Mutational analysis of a nanobody designed against a bacterial GIY-YIG domain-containing protein

Target sequence: MYFLYILRSIKNGMFYIGSTNNLERRIAEHNSNRSRYTKNKGPFELSYKEEYNTNSEAKKREYYLKSLKSKKVIEKLINGPIV

Starting nanobody (VHH) sequence: EVQLVESGGGVVQPGGSLRLSCAASGFTISLYGLYWYRQAAGIERELIASIYSDGSTAYVDSVKGRFTISRDNSENTMYLQMNSLRAEDTGLYYCAKNQLKRLDRRGRRYRVSNVWGQGTLVTVSS

The two are predicted to dock like this:
Amino acid sequence: MYFLYILRSIKNGMFYIGSTNNLERRIAEHNSNRSRYTKNKGPFELSYKEEYNTNSEAKKREYYLKSLKSKKVIEKLINGPIV
Amino acid sequence: EVQLVESGGGVVQPGGSLRLSCAASGFTISLYGLYWYRQAAGIERELIASIYSDGSTAYVDSVKGRFTISRDNSENTMYLQMNSLRAEDTGLYYCAKNQLKRLDRRGRRYRVSNVWGQGTLVTVSS
């Protein structure tokens, strides 16, 4: 199982998008300041996830969401209605 | 039903210690990440400590070295050992578990929010 995930920094409110095959381990890395991508930006809350059968699907989704560069779009994704 | 019940709060002098408990029901704590938050008057809740299903832990800088998060899987209970307490540690302390709300009928997309306990009050004053 592969995951697309979105973290929200409690410190600055920014969203951080990633993908992984082990969600808890990856979040622990961010929150123990062991990720260069998010160093000194924590602590983080997990706000959103998507599940995929393949790493390729999760990575494609990650890159798509990152390409949008829009906090508003991310907020709508997280808080959107059930479909 | 998932429930979290905090206990162990009280009044303590600066430099003192308290141990908070978070009794969980409706789920097995060893399978999930669990969190401690605190809330001082007029401030939003802040995450202070985390314990993950693999037993790894994380702390914010303001409590690192003074607070220790742990769990007892046989009692389905998480703990927060608070040492060297300071006046700025005064507040309501909550334990939390992530809760998933499915946003897609096929179950692929999830919003994550927290299930909270009622909170336990810690007052550090001379």

The site on the GIY-YIG domain-containing protein comprises a strand (Phe44 to Glu51), a helix bearing Glu24, Ala28, Asn31 and Ser32, and the C-terminal stretch (Lys76 to Val83). In the starting model, the binder's CDR3 pairs with the strand and reaches the C terminus, while CDR1 and CDR2 face the helix. Numbering is sequential along each chain, and all mutations are in the binder. All structures and changes in binding described here are computed, and none has been checked by experiment.

(1) The first variant combines p.Ser53Thr and p.Leu100Tyr. Ser53 in CDR2 hydrogen-bonds to target Glu24 through backbone and side chain, and Leu100 in CDR3 rests on target Lys49. The pair is predicted to strengthen binding over the start and is carried forward. Thr53 keeps these bonds and adds packing against Glu24, plausibly through its extra methyl group, while Tyr100 stays on Lys49. Either mutation could account for the gain.

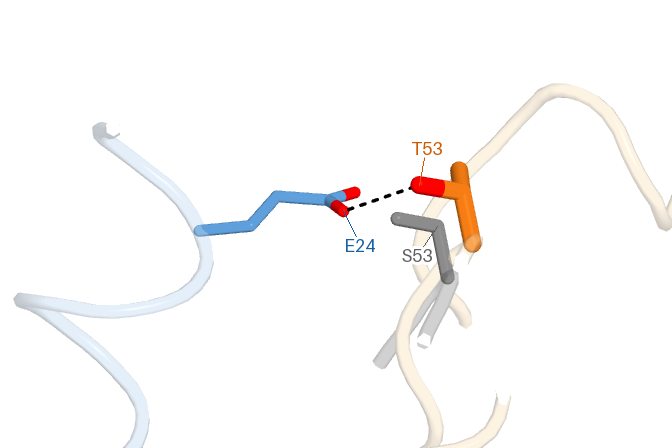
Close-up of p.Ser53Thr with target Glu24, showing the old side chain in gray, the new in orange and the target in blue. Here and below, any dashes link polar atoms that lie close in one sampled model; only those that persist from model to model count as bonds in the text.

(2) Next come p.Thr53Lys, p.Ala58Arg and p.Arg108Asn. Thr53 engages target Glu24, Ala58 in CDR2 lies against target Asn31, and Arg108 in CDR3 pairs with the backbone of target Glu51. This variant is predicted to be strongly deleterious and is discarded. It cannot be placed reliably on the target, perhaps because long side chains at 53 and 58 crowd the helix.

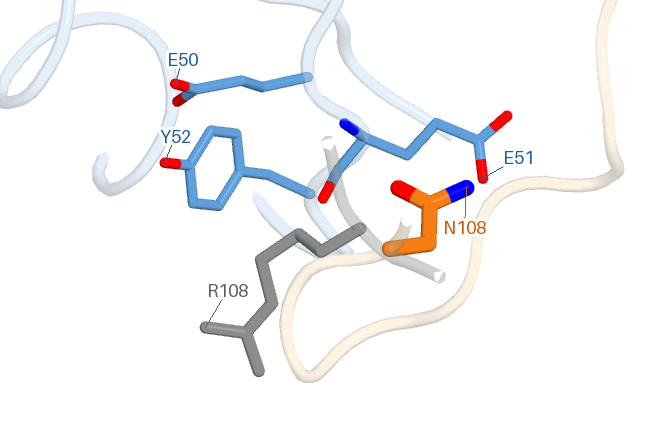
Close-up of p.Arg108Asn with target Glu50, Glu51 and Tyr52.

(3) Here p.Thr53His accompanies p.Arg111Phe. Thr53 bonds to target Glu24, while Arg111 in CDR3 hydrogen-bonds to the backbone of target Ile78 and Gly80. The mutations are predicted to weaken binding greatly and are dropped. No dependable complex emerges. Phenylalanine cannot donate arginine's side-chain hydrogen bonds, and histidine may fit poorly beside Glu24.

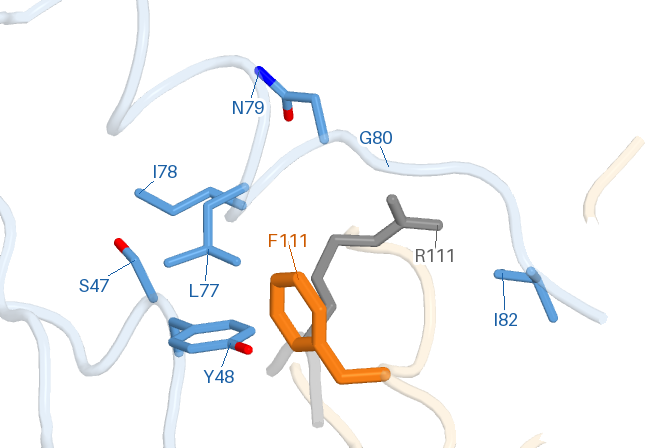
Close-up of p.Arg111Phe with target Ile78, Asn79, Gly80 and Ile82.

(4) This variant carries p.Ala58Gly, p.Leu103Pro and p.Arg105Glu. Ala58 meets target Asn31; in CDR3, Leu103 packs against target Tyr48, Gly80 and Ile82, and Arg105 grazes target Val83. The set is predicted to be strongly deleterious and is not kept. None of the new residues holds a stable contact, so lost packing is a likely cause, and proline may also distort the loop.

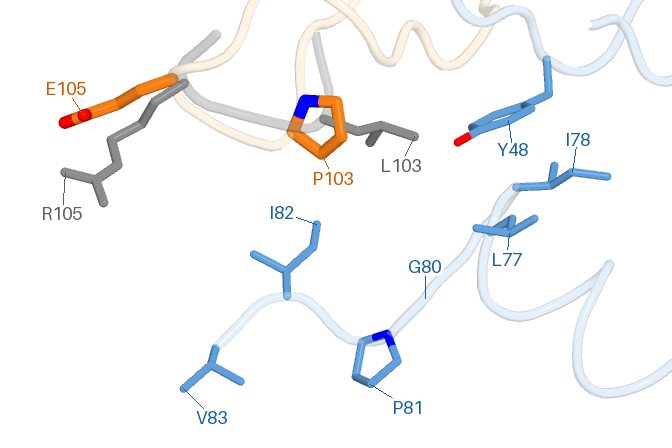
Close-up of p.Leu103Pro and p.Arg105Glu with target Tyr48, Gly80, Ile82 and Val83.

(5) The mutations are p.Gly33Pro and p.Asp104Arg. The backbone of Gly33 in CDR1 hydrogen-bonds to target Glu24, and Asp104 in CDR3 brushes target Val83. Predicted to be beneficial, this variant becomes the best design so far. Pro33 trades the hydrogen bond for packing, Arg104 remains peripheral, and binder Arg111 gains bonds to the backbone of target Lys76 and Leu77. Proline may stiffen CDR1 usefully, though its effect is not isolated.

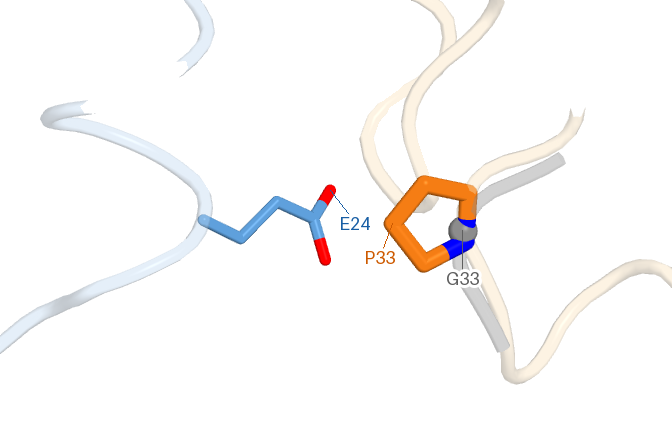
Close-up of p.Gly33Pro with target Glu24.

(6) Two CDR3 arginines change in p.Arg108Lys and p.Arg111Glu. Arg108 contacts target Glu51 and Asn53, and Arg111 bonds to the backbone of target Lys76, Leu77, Ile78 and Gly80. Binding is predicted to weaken sharply, so both arginines stay. The variant has no trustworthy pose. Glu111 is the likelier culprit, since a carboxylate is ill suited to the carbonyl oxygens at the end of a helix.

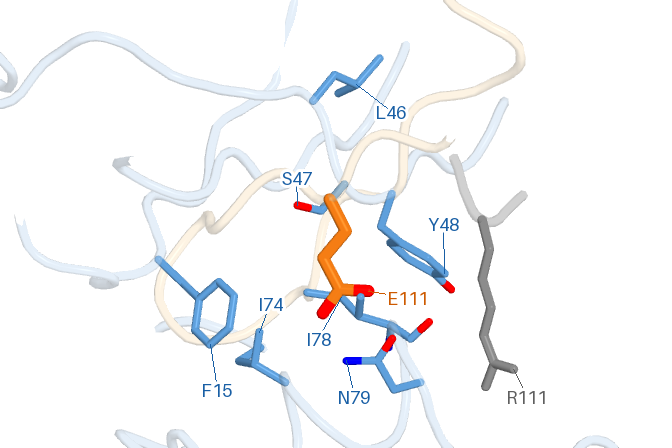
Close-up of p.Arg111Glu with target Tyr48, Ile78 and Asn79.

(7) This variant joins p.Tyr110Lys to p.Asn114Val, both in CDR3. Tyr110 pairs with the backbone of target Lys49 and lies across Lys49 and Glu51, whereas Asn114 only skims target Glu45. The combination is predicted to be highly deleterious and is set aside. Its placement is uncertain, but replacing an aromatic ring with a positive charge beside Lys49 could cost packing and add repulsion.

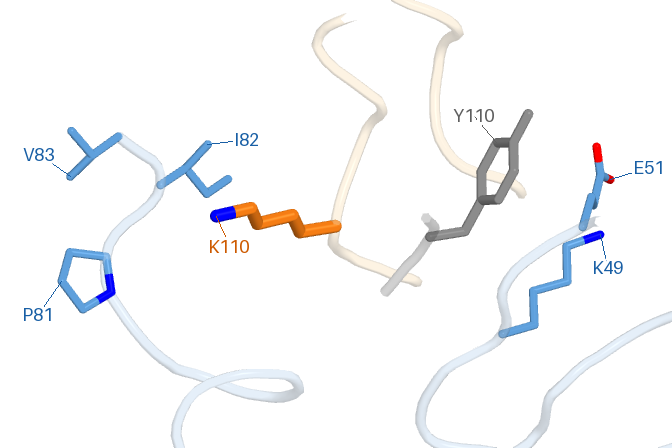
Close-up of p.Tyr110Lys with target Lys49 and Glu51.

(8) The next pair is p.Ser56Arg and p.Arg108Thr. Ser56 in CDR2 has no lasting contact, and Arg108 engages target Glu51 and Asn53. The change is predicted to be roughly neutral and is not adopted. Arg56 just reaches target Arg25, while Thr108 loses the Asn53 bond but retains backbone pairing and packing with Glu51. Position 108 thus appears not to require arginine.

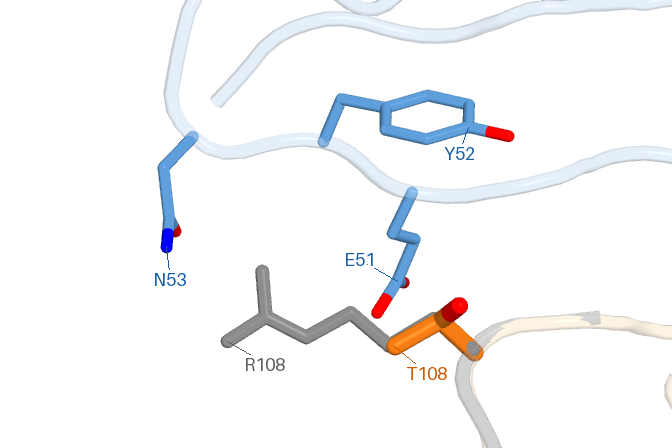
Close-up of p.Arg108Thr with target Glu51, Tyr52 and Asn53.

(9) In p.Ala58Thr and p.Leu103Ala, the outgoing residues rest on target Asn31 and Ile82, respectively. Together the mutations are predicted to strengthen binding, and both are retained. Thr58 spans target Ala28, Asn31 and Ser32, suggesting that its branched side chain fits the helix surface better. Ala103 makes only glancing contacts, but binder Arg104 and Arg105 now engage target Val83, which may compensate.

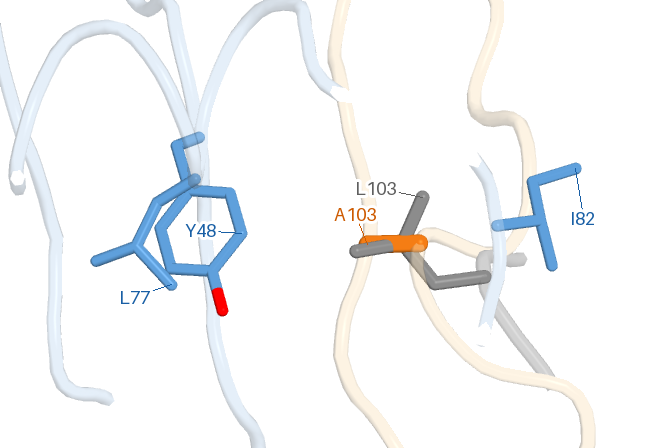
Close-up of p.Leu103Ala with target Tyr48, Leu77 and Ile82.

(10) This variant introduces p.Thr58Ser and p.Arg104Leu. Thr58 covers target Ala28, Asn31 and Ser32, and Arg104 leans on target Val83. It is predicted to weaken binding greatly and is discarded. The binder shifts, and neither new residue maintains contact. Loss of the threonine methyl group may loosen the hold on the helix, although Leu104 could also contribute.

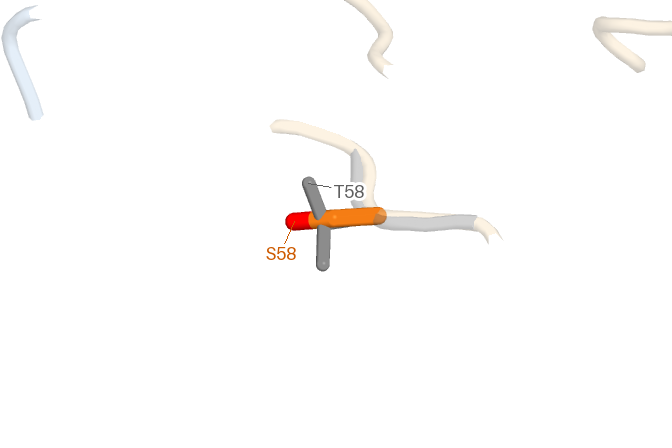
Close-up of p.Thr58Ser, with the preceding binder overlaid on this variant's pose and no target residue drawn.

(11) Now p.Arg104Leu is paired with p.Arg111Tyr. Arg104 touches target Val83, and Arg111 bonds to the target backbone between Lys76 and Gly80. A strongly deleterious effect is predicted, and neither is kept. No reliable pose results. Tyrosine probably cannot reproduce arginine's spread of hydrogen bonds, but Leu104, shared with variant 10, is also suspect.

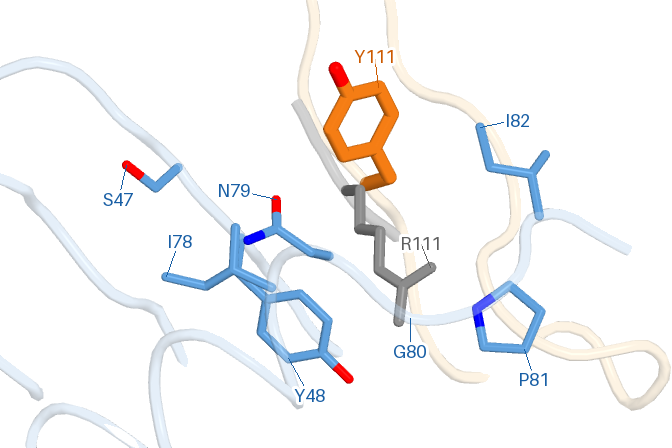
Close-up of p.Arg111Tyr with target Ile78, Asn79 and Gly80.

(12) Both p.Tyr52Phe and p.Thr58Ser lie in CDR2. Binder Tyr52 packs against target Glu24 and Ala28, and Thr58 against target Ala28, Asn31 and Ser32. The variant is predicted to weaken binding and is dropped. Phe52 preserves the ring's contacts, whereas Ser58 scarcely reaches the helix, which points to position 58 as the likelier cause.

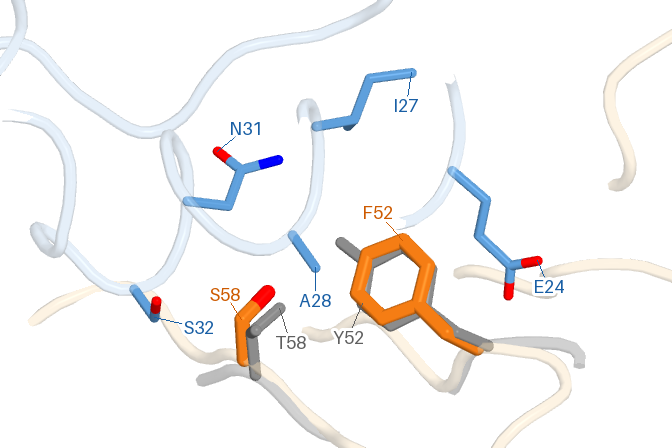
Close-up of p.Tyr52Phe and p.Thr58Ser with target Glu24, Ala28, Asn31 and Ser32.

(13) CDR3 receives p.Gln99Val, p.Ala103Leu and p.Ser113Thr. Gln99 and Ser113 lack stable contacts, and Ala103 lightly touches target Tyr48 and the C-terminal stretch. The set is predicted to be beneficial and gives the best design so far. Leu103 packs against Tyr48, and binder Arg102 and Arg104 form backbone bonds with target Val83 and Pro81, respectively, as Arg105 loses its bond to Val83. Val99 and Thr113 make no steady contact, but as β-branched residues they may support an extended loop conformation.

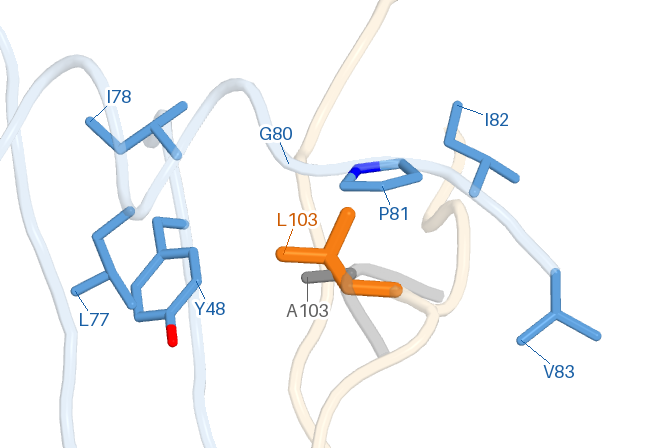
Close-up of p.Ala103Leu with target Tyr48, Pro81, Ile82 and Val83.

(14) Two tyrosines enter through p.Leu103Tyr and p.Arg105Tyr. Leu103 sits on target Tyr48, while Arg105 now bonds to the backbone of target Lys76 and rests on target Leu77. Binding is predicted to weaken markedly, and the variant is rejected. Tyr103 adds packing and hydrogen bonds along the C-terminal stretch, but Tyr105 disengages and binder Arg104 loses packing with target Pro81. These losses may outweigh the gains, though the contacts do not fully explain so large a drop.

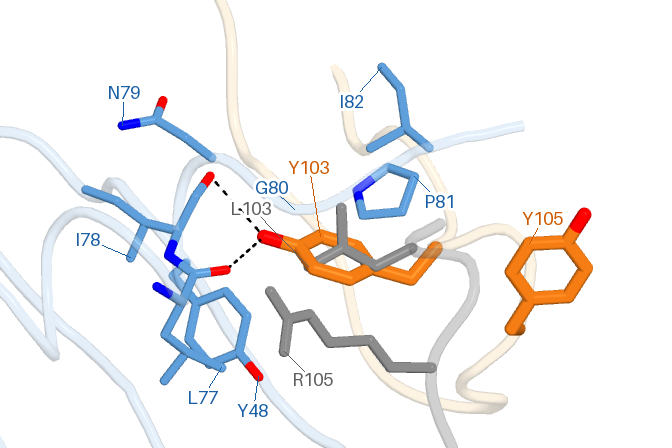
Close-up of p.Leu103Tyr and p.Arg105Tyr with target Tyr48, Leu77, Ile78 and Ile82.

(15) The mutations are p.Tyr100Arg and p.Val112Thr, in CDR3. Tyr100 covers target Leu46 and Lys49, and Val112 lies along target Leu46 to Tyr48, pairing with the Ser47 backbone. Predicted to be strongly deleterious, the pair is not retained. The complex cannot be modelled with confidence. Both mutations add polarity near Leu46, and Arg100 may also repel Lys49.

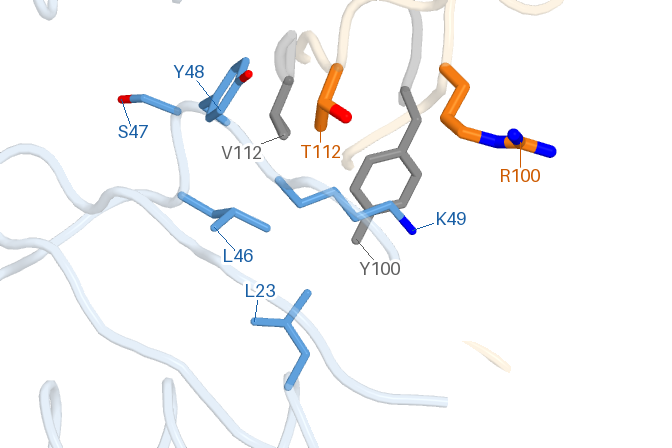
Close-up of p.Tyr100Arg and p.Val112Thr with target Leu46, Ser47, Tyr48 and Lys49.

(16) This variant combines p.Thr53Ser, p.Thr58Ser and p.Arg104Asp. Thr53 holds target Glu24, Thr58 meets target Asn31 and Ser32, and Arg104 engages target Pro81 and Val83. It is predicted to weaken binding greatly and is discarded. The binder moves, and all three positions lose their contacts. Ser53 and Asp104 were accommodated in the starting design, so Ser58 or the combined losses may be responsible.

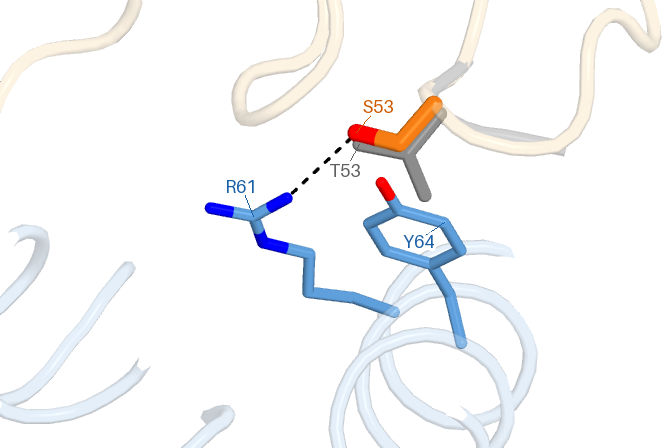
Close-up of p.Thr53Ser with target Arg61 and Tyr64, the preceding binder overlaid on this variant's pose.

The best design overall is variant 13, which is predicted to bind far more strongly than the start. It carries p.Gly33Pro, p.Ser53Thr, p.Ala58Thr, p.Gln99Val, p.Leu100Tyr, p.Asp104Arg and p.Ser113Thr.

Final sequence: EVQLVESGGGVVQPGGSLRLSCAASGFTISLYPLYWYRQAAGIERELIASIYTDGSTTYVDSVKGRFTISRDNSENTMYLQMNSLRAEDTGLYYCAKNVYKRLRRRGRRYRVTNVWGQGTLVTVSS

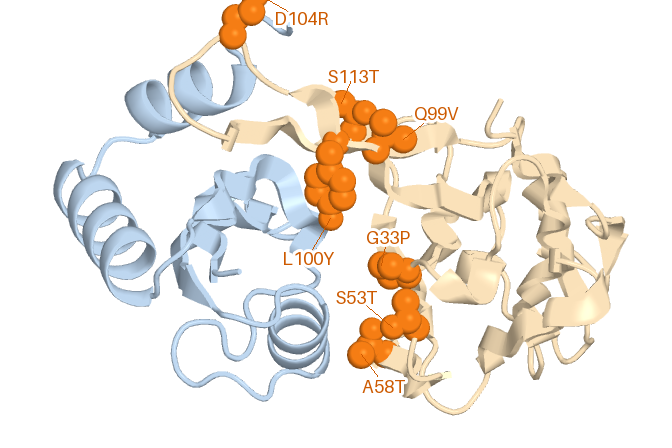
The final complex, with the target in pale blue, the binder in pale orange and side chains that differ from the start as orange spheres.

Along the target strand, the predictions favor backbone pairing by binder positions 108, 110 and 112, with aromatic or nonpolar side chains at 100, 110 and 112. Position 108 accepts threonine as well as arginine. Against the target helix, they favor proline at 33, an aromatic ring at 52 and compact, branched threonines at 53 and 58. At the target's C terminus, they favor Arg111 as a donor to backbone carbonyls, arginines at 104 and 105, and leucine or alanine at 103.

The predictions disfavor variants that replace Arg111, put large residues at 53 or 58, reduce 58 to serine or glycine, place proline or tyrosine at 103, or bring positive charge to 100 or 110 beside target Lys49. Because every variant combines mutations, these preferences at single positions remain inferences.